The starting design is a nanobody that has no reliably modelled way of sitting on its target, the UmuC domain of DNA polymerase IV from Picrophilus torridus. All structures and binding outcomes described here are computed, and none comes from an experiment.

Target sequence: IMLIDFDYFFAQVEEINDPSLKGKPVVVSVYSGRNERSGAVATSNYEARALGIKSGMPLYRALEIGKNRAVFLPIRKDFYQKYSDKIMDIISEYSEKMEIASIDEAYIDIDGNDCKIGIANEIKNRILNETGIKVSIGIGINKVIAKMAAEMAKPNGIKCISADETGEFLNNIKINDIPGIG

Starting nanobody: QVQLVESGGALVQPGGSLRLSCAASGFTSGIWSMRWYRQAPGKEREWVAGIYIRSSRISYEDSVKGRFTISRDDARNTVYLQMNSLKPEDTAVYYCAAHARGPSNPNILISYWGQGTQVTVSS

Predicted complex (target, then binder):
Amino acid sequence: IMLIDFDYFFAQVEEINDPSLKGKPVVVSVYSGRNERSGAVATSNYEARALGIKSGMPLYRALEIGKNRAVFLPIRKDFYQKYSDKIMDIISEYSEKMEIASIDEAYIDIDGNDCKIGIANEIKNRILNETGIKVSIGIGINKVIAKMAAEMAKPNGIKCISADETGEFLNNIKINDIPGIG
Amino acid sequence: QVQLVESGGALVQPGGSLRLSCAASGFTSGIWSMRWYRQAPGKEREWVAGIYIRSSRISYEDSVKGRFTISRDDARNTVYLQMNSLKPEDTAVYYCAAHARGPSNPNILISYWGQGTQVTVSS
């Protein structure tokens, strides 16, 4: 299983579309509609993450941290969807079966027992060349392992957790990563 | 019931033209892309051309660029492959394929294939 995850997708699309944002902390926000401070951070680029602003953060808190240093943009999902569609088109060429998990995440089945790093590099390069978008790719025996591998590969990387490595990998993360253990 | 039906395959002389059709029916959750593949005797199936519904992108394999044109009739869910300047090496069974959203889970794209139509380019 290969997971392709589009790095800080909404902010990345905004950066590509407006070169003046390059190098600046960029925060894409979802507003709750009550006022300018109500809502949450949808995504932030790595410059903004360096300030401590991350996805899911309450907007009033992100505004306090970002103040005069960060650019805050409203979410434009229809615009980002156009980029996502182009990326999904490219990914679909590599597998008979593909799951579109979200606007910025897809799973495909890959043949064989090896990590298929060559195919992963080809996918990354085509997406970058054709859309300008950087992605991270995780490879594992199932969706859970592939997603964990992709998280380890961020940003702009590839990580494979082979079948042989899976047991040791799971033992190292069991207690810390099991949600809802009460 | 999901179905792809190709038609238009024939025997034609080198330099001639053919138009292939692929009619799609039963795709209730939507079609993502429609594509043409071909398979010559003793060879692996190869991609020829594709059209992506939502992005409106069209692409061609290098050896057919300038000779083949893919087009779509949106109202009929039908895709055409106009083949001009045909060569003996274009002889193959031509298959229509679609990536379409799954009926139970529209977030999963599944490949569907037609049964193929024979194109023979010979003197």

Residues are numbered sequentially along each chain, not by an antibody scheme. Each step edits the parent sequence, the best nanobody so far.

## Step 1: positions 99 and 111

Leucine in place of His99 and threonine in place of Ser111, both in CDR3, are predicted to boost binding. A defined pose emerges, in which Thr111 rests against target Glu96 and hydrogen bonds to its backbone, while Leu99 only grazes target Ser92 and Glu96. Either edit may be responsible, and both enter the parent sequence.

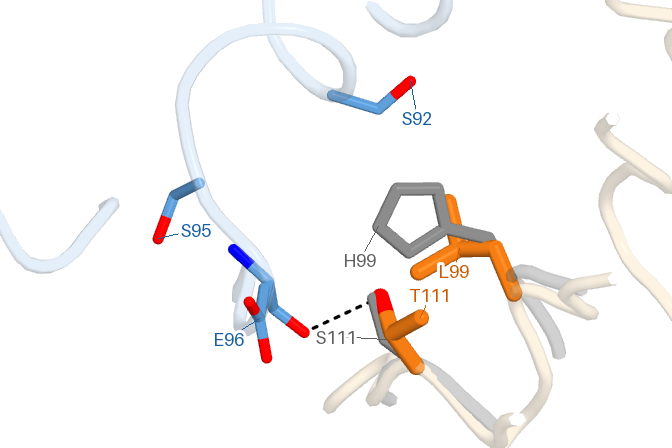
Leu99 and Thr111 near target Ser92, Ser95 and Glu96, with old side chains gray, new ones orange and target residues blue. Each close-up shows one of several predicted models, with close polar atoms joined by dashes; a bond that most other predictions lack is treated as absent in the text.

## Step 2: positions 57 and 107

Lysine in place of Arg57 (CDR2) and histidine in place of Asn107 (CDR3) are predicted to be tolerated, without gain. Arginine forms salt bridges with target Asp89 and Glu130. Lysine keeps only the latter, but avoids the like charge of target Arg126. Position 107 retains its hydrogen bond to target Ile100, which uses only backbone atoms. A new salt bridge from binder Arg45 to target Glu96 may offset the lost one. Neither edit is kept.

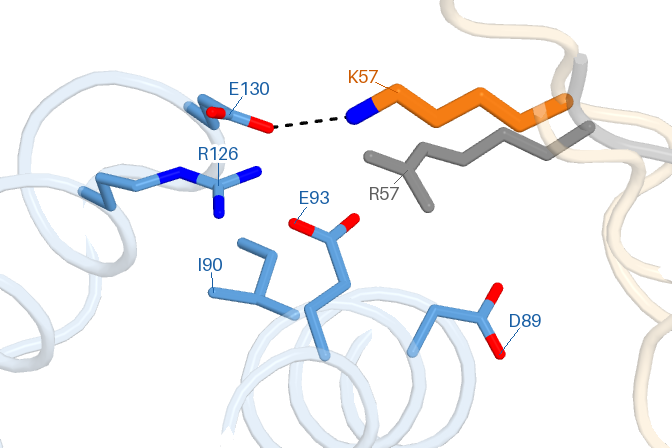
Lysine in place of Arg57, with target Asp89, Arg126 and Glu130.

## Step 3: positions 52, 59 and 110

With phenylalanine in place of Tyr52, lysine in place of Ser59 and tyrosine in place of Ile110, the design is predicted to bind far better. In CDR2, Ser59 hardly reaches target Glu93, whereas the longer, positive lysine lies against it and forms a salt bridge, despite target Arg126 nearby. Phe52 gives up tyrosine's hydrogen bonds but stays against target Asp89. In CDR3, Tyr110 trades a glancing contact with target Glu96 for packing against Lys97, and binder Trp32 gains contact with target Asp85. All three edits are carried forward, their shares unresolved.

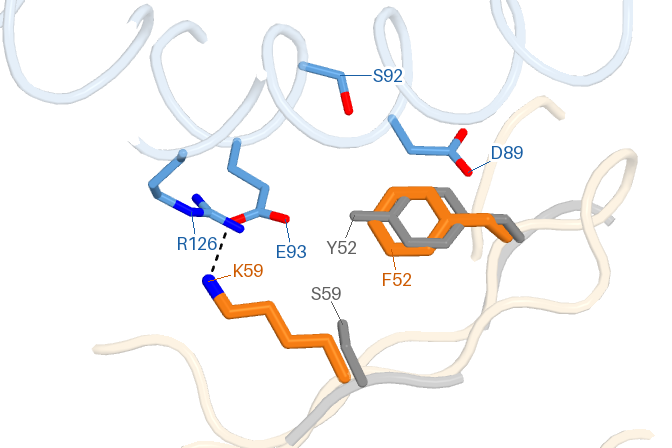
The edits to Phe52 and Lys59, with target Asp89, Ser92, Glu93 and Arg126.

## Step 4: positions 58 and 100

Threonine in place of Ile58 (CDR2) and glutamine in place of Ala100 (CDR3) are computed to be highly unfavorable. Neither position holds a lasting target contact before or after, so the effect is probably indirect. Binder Arg57 and Lys59 lose their salt bridges to target Glu130 and Glu93, respectively. The parent sequence stands.

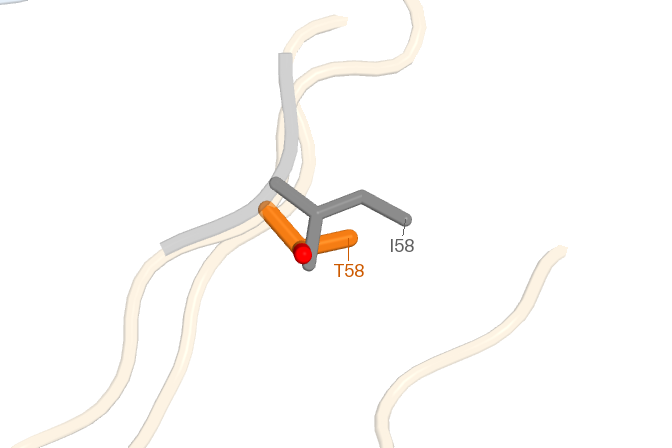
Threonine in place of Ile58, with no target residue near enough to draw.

## Step 5: positions 52, 59 and 99

Tyrosine in place of Phe52, serine in place of Lys59 and arginine in place of Leu99 are predicted to be severely damaging, and are discarded. No dependable pose remains. Removing the salt bridge to target Glu93 may contribute, as may a bulky charge at position 99, but there are no new contacts to inspect.

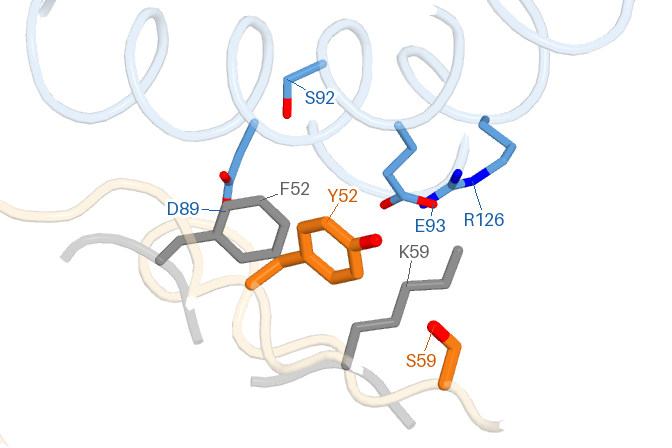
The edits to Tyr52 and Ser59, with target Asp89, Ser92, Glu93 and Arg126.

## Step 6: positions 56 and 58

The variant with glycine in place of Ser56 and threonine in place of Ile58 is inferior by the score and is dropped. Neither CDR2 position engages the target steadily, yet binder Trp32, Arg35 and Arg57 lose interactions with target Asp85, Ser92 and Glu130, respectively. Thr58 is shared with step 4, suggesting that isoleucine helps support the loop.

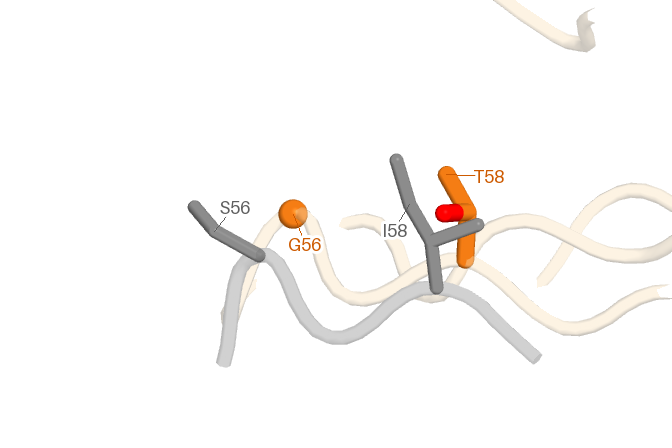
The edits to Gly56 and Thr58, with no target residue in drawing range.

## Step 7: positions 59, 107 and 110

Serine in place of Lys59, tyrosine in place of Asn107 and threonine in place of Tyr110 are predicted to diminish binding. Tyr107 adds packing against target Ile100, but the salt bridge to target Glu93 disappears and the small Thr110 only brushes target Glu96 and Lys97. The losses appear to outweigh the gain, and the edits are set aside.

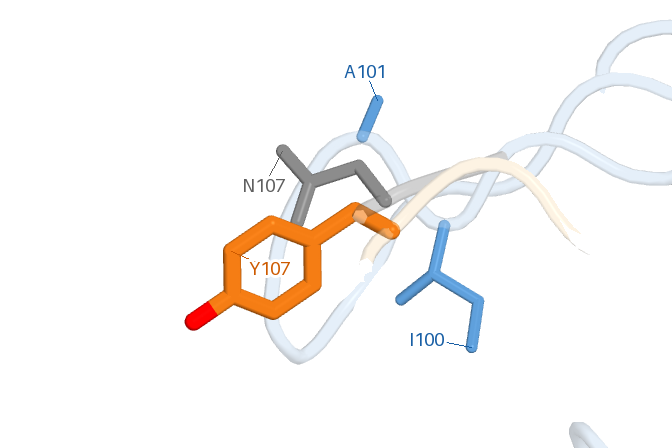
Tyrosine in place of Asn107, beside target Ile100 and Ala101.

## Step 8: positions 52, 59 and 110

Tyrosine in place of Phe52, serine in place of Lys59 and lysine in place of Tyr110 are computed to be unfavorable. Tyr52 recovers its hydrogen bonds and Lys110 still lies against target Lys97, but Ser59 leaves target Glu93. Unlike in step 5, a pose survives, which casts suspicion on Arg99 there. The parent sequence is unchanged.

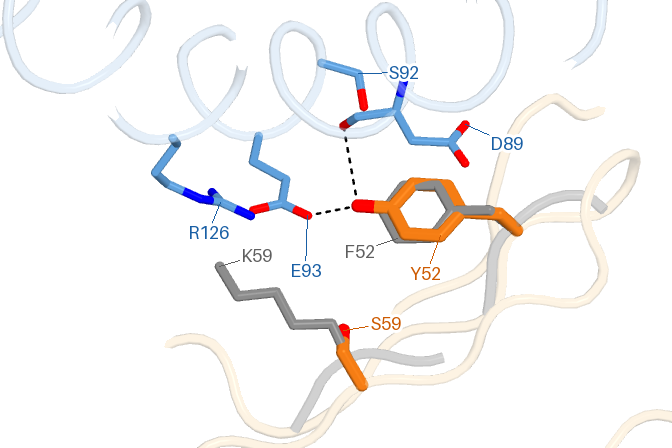
Tyr52 and Ser59 replacing phenylalanine and lysine, with target Asp89, Ser92, Glu93 and Arg126.

## Step 9: positions 56 and 102

With glycine in place of Ser56 and aspartate in place of Gly102 (CDR3), the nanobody is predicted to bind worse. Neither site contacts the target consistently. Binder Trp32 shifts from target Asp85 toward Ser92 and loses its hydrogen bond to Asp89, hinting at altered seating. Neither edit is retained.

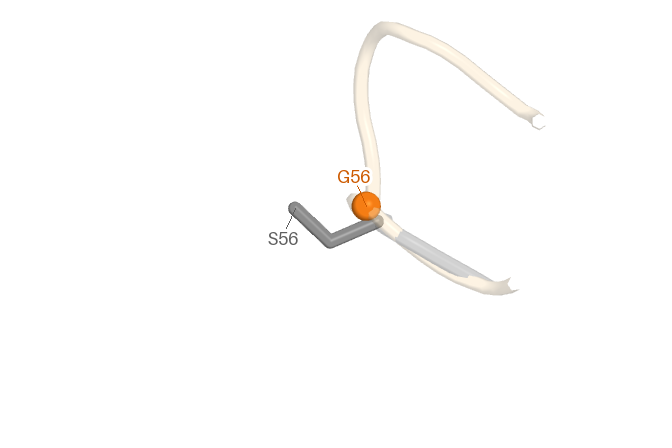
Glycine in place of Ser56, with the old binder laid onto the new pose and no target residue close enough to show.

## Step 10: positions 58 and 102

Threonine in place of Ile58 together with aspartate in place of Gly102 is predicted to be damaging and is not adopted. Both sites lack steady target contacts, but binder Ser55 loses its hydrogen bond to target Asp89. As in the earlier Thr58 variants, binder Arg57 parts from target Glu130, strengthening the case for a structural role for Ile58.

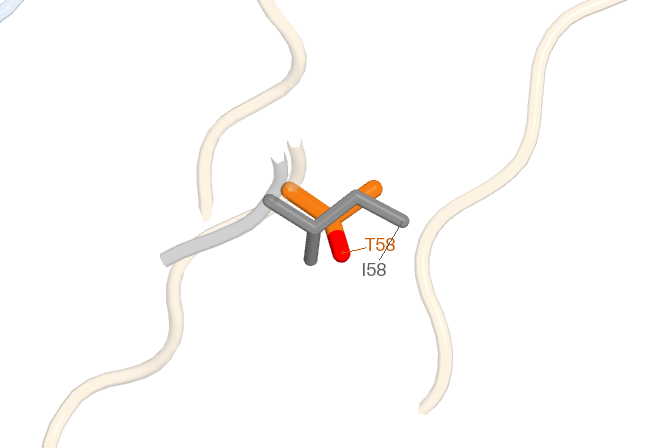
The edit to Thr58, too far from the target for any of its residues to appear.

## Step 11: positions 52 and 56

Tyrosine in place of Phe52 and glycine in place of Ser56 are computed to be roughly neutral, so the parent sequence stays. Tyr52 hydrogen bonds to target Glu93 and the Asp89 backbone, while Gly56 has no stable target partner. Unless the edits cancel, either aromatic ring serves, and the gain in step 3 probably owes more to Lys59 or Tyr110.

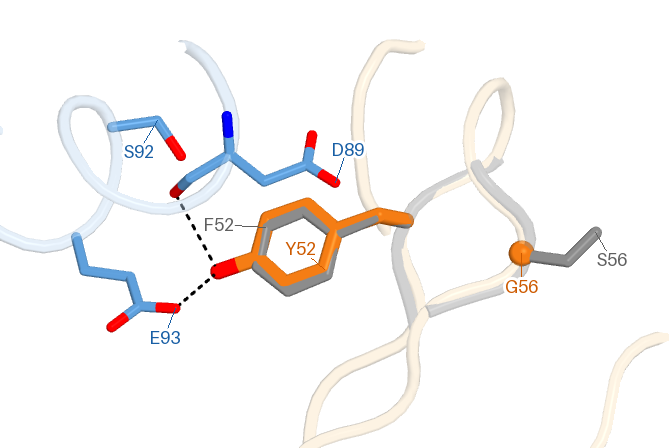
The edits to Tyr52 and Gly56, with target Asp89, Ser92 and Glu93.

## Step 12: positions 59, 107 and 108

Serine in place of Lys59, phenylalanine in place of Asn107 and threonine in place of Ile108 give a design far inferior by the score. Phe107 preserves the backbone bond to target Ile100. However, Ile108 spans target Lys97 and Glu99, whereas the smaller threonine reaches only Lys97. This plausibly compounds the loss of the salt bridge to target Glu93. The edits are rejected.

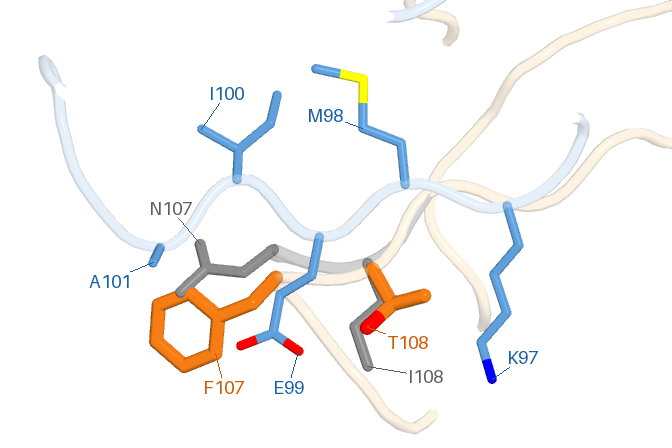
The edits to Phe107 and Thr108, along target Lys97 to Ala101.

## Step 13: positions 52, 59 and 107

Asparagine in place of both Phe52 and Lys59, with valine in place of Asn107, is predicted to diminish binding sharply. The model yields no trustworthy pose, so contacts cannot explain the result, although losing both a ring and a positive charge opposite the target's acidic helix is a plausible cause. Nothing is carried forward.

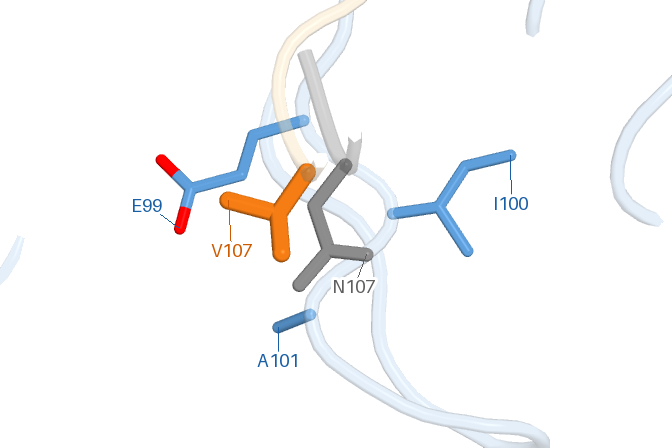
Valine in place of Asn107, with target Glu99, Ile100 and Ala101.

## Step 14: positions 35 and 111

Glutamine in place of Arg35 (CDR1) and tyrosine in place of Thr111 are computed to be strongly unfavorable. Arginine hydrogen bonds to the side chain and backbone of target Ser92, and the shorter glutamine holds neither. Tyr111 keeps the backbone pairing with target Glu96 but lacks threonine's additional hydrogen bond. Either loss could dominate, and the parent sequence is retained.

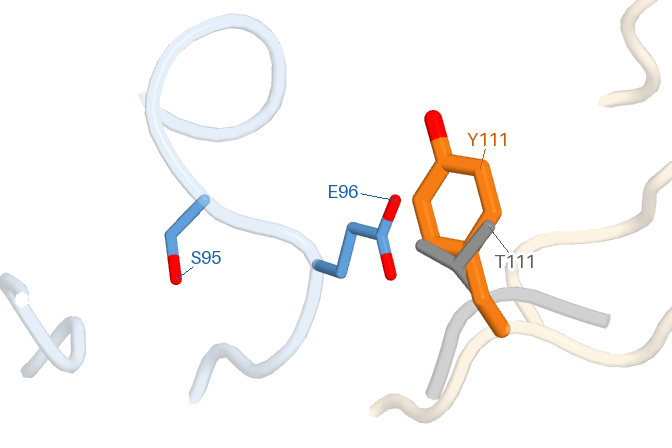
Tyrosine in place of Thr111, beside target Ser95 and Glu96.

## Step 15: positions 100 and 102

Glutamine in place of Ala100 and aspartate in place of Gly102 are predicted to be slightly advantageous, and both are kept. Neither makes a lasting target contact, and new packing of binder Asn107 against target Ile100 is at best a partial explanation. Their earlier poor showings may reflect the accompanying edits.

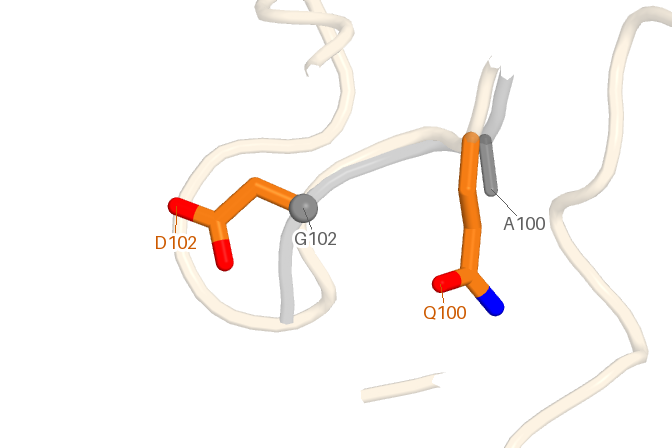
The edits to Gln100 and Asp102, with no target residue near enough to include.

## What the predictions favor

The best design combines the edits of steps 1, 3 and 15. It has a confidently modelled interface and is predicted to bind far better than the start.

Final nanobody: QVQLVESGGALVQPGGSLRLSCAASGFTSGIWSMRWYRQAPGKEREWVAGIFIRSSRIKYEDSVKGRFTISRDDARNTVYLQMNSLKPEDTAVYYCAALQRDPSNPNILYTYWGQGTQVTVSS

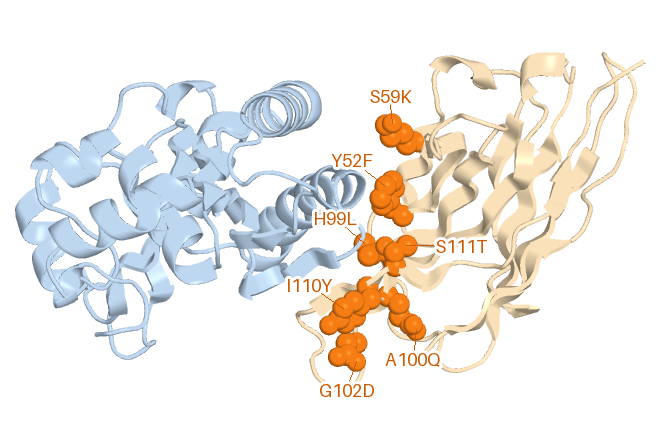
The final complex, with the target pale blue, the binder pale orange and side chains that differ from the start as orange spheres.

Against the target's acidic helical surface, the predictions favor long, positive binder side chains: Lys59 for target Glu93, Arg54 for Asp85, and Arg57 for Asp89 and Glu130. Every variant that gives up Lys59 fares worse, although that edit is never made alone. Binder Arg35 supplies hydrogen bonds to target Ser92, while binder Trp32, Trp47 and either phenylalanine or tyrosine at 52 provide aromatic packing.

Along the target's strand and adjoining loop, binder residues 107, 109 and 111 pair through their backbones with target Ile100, Met98 and Glu96. The bond at 107 survives several side chains, while the favored neighbours are a hydrophobic Ile108, a large Tyr110 and a small, hydrogen-bonding Thr111. On the evidence of combined edits, the predictions argue against shortening binder residues 35 or 59, placing arginine at 99, or putting threonine at 108, 110 or 58, the last of which seems to matter without any steady contact with the target.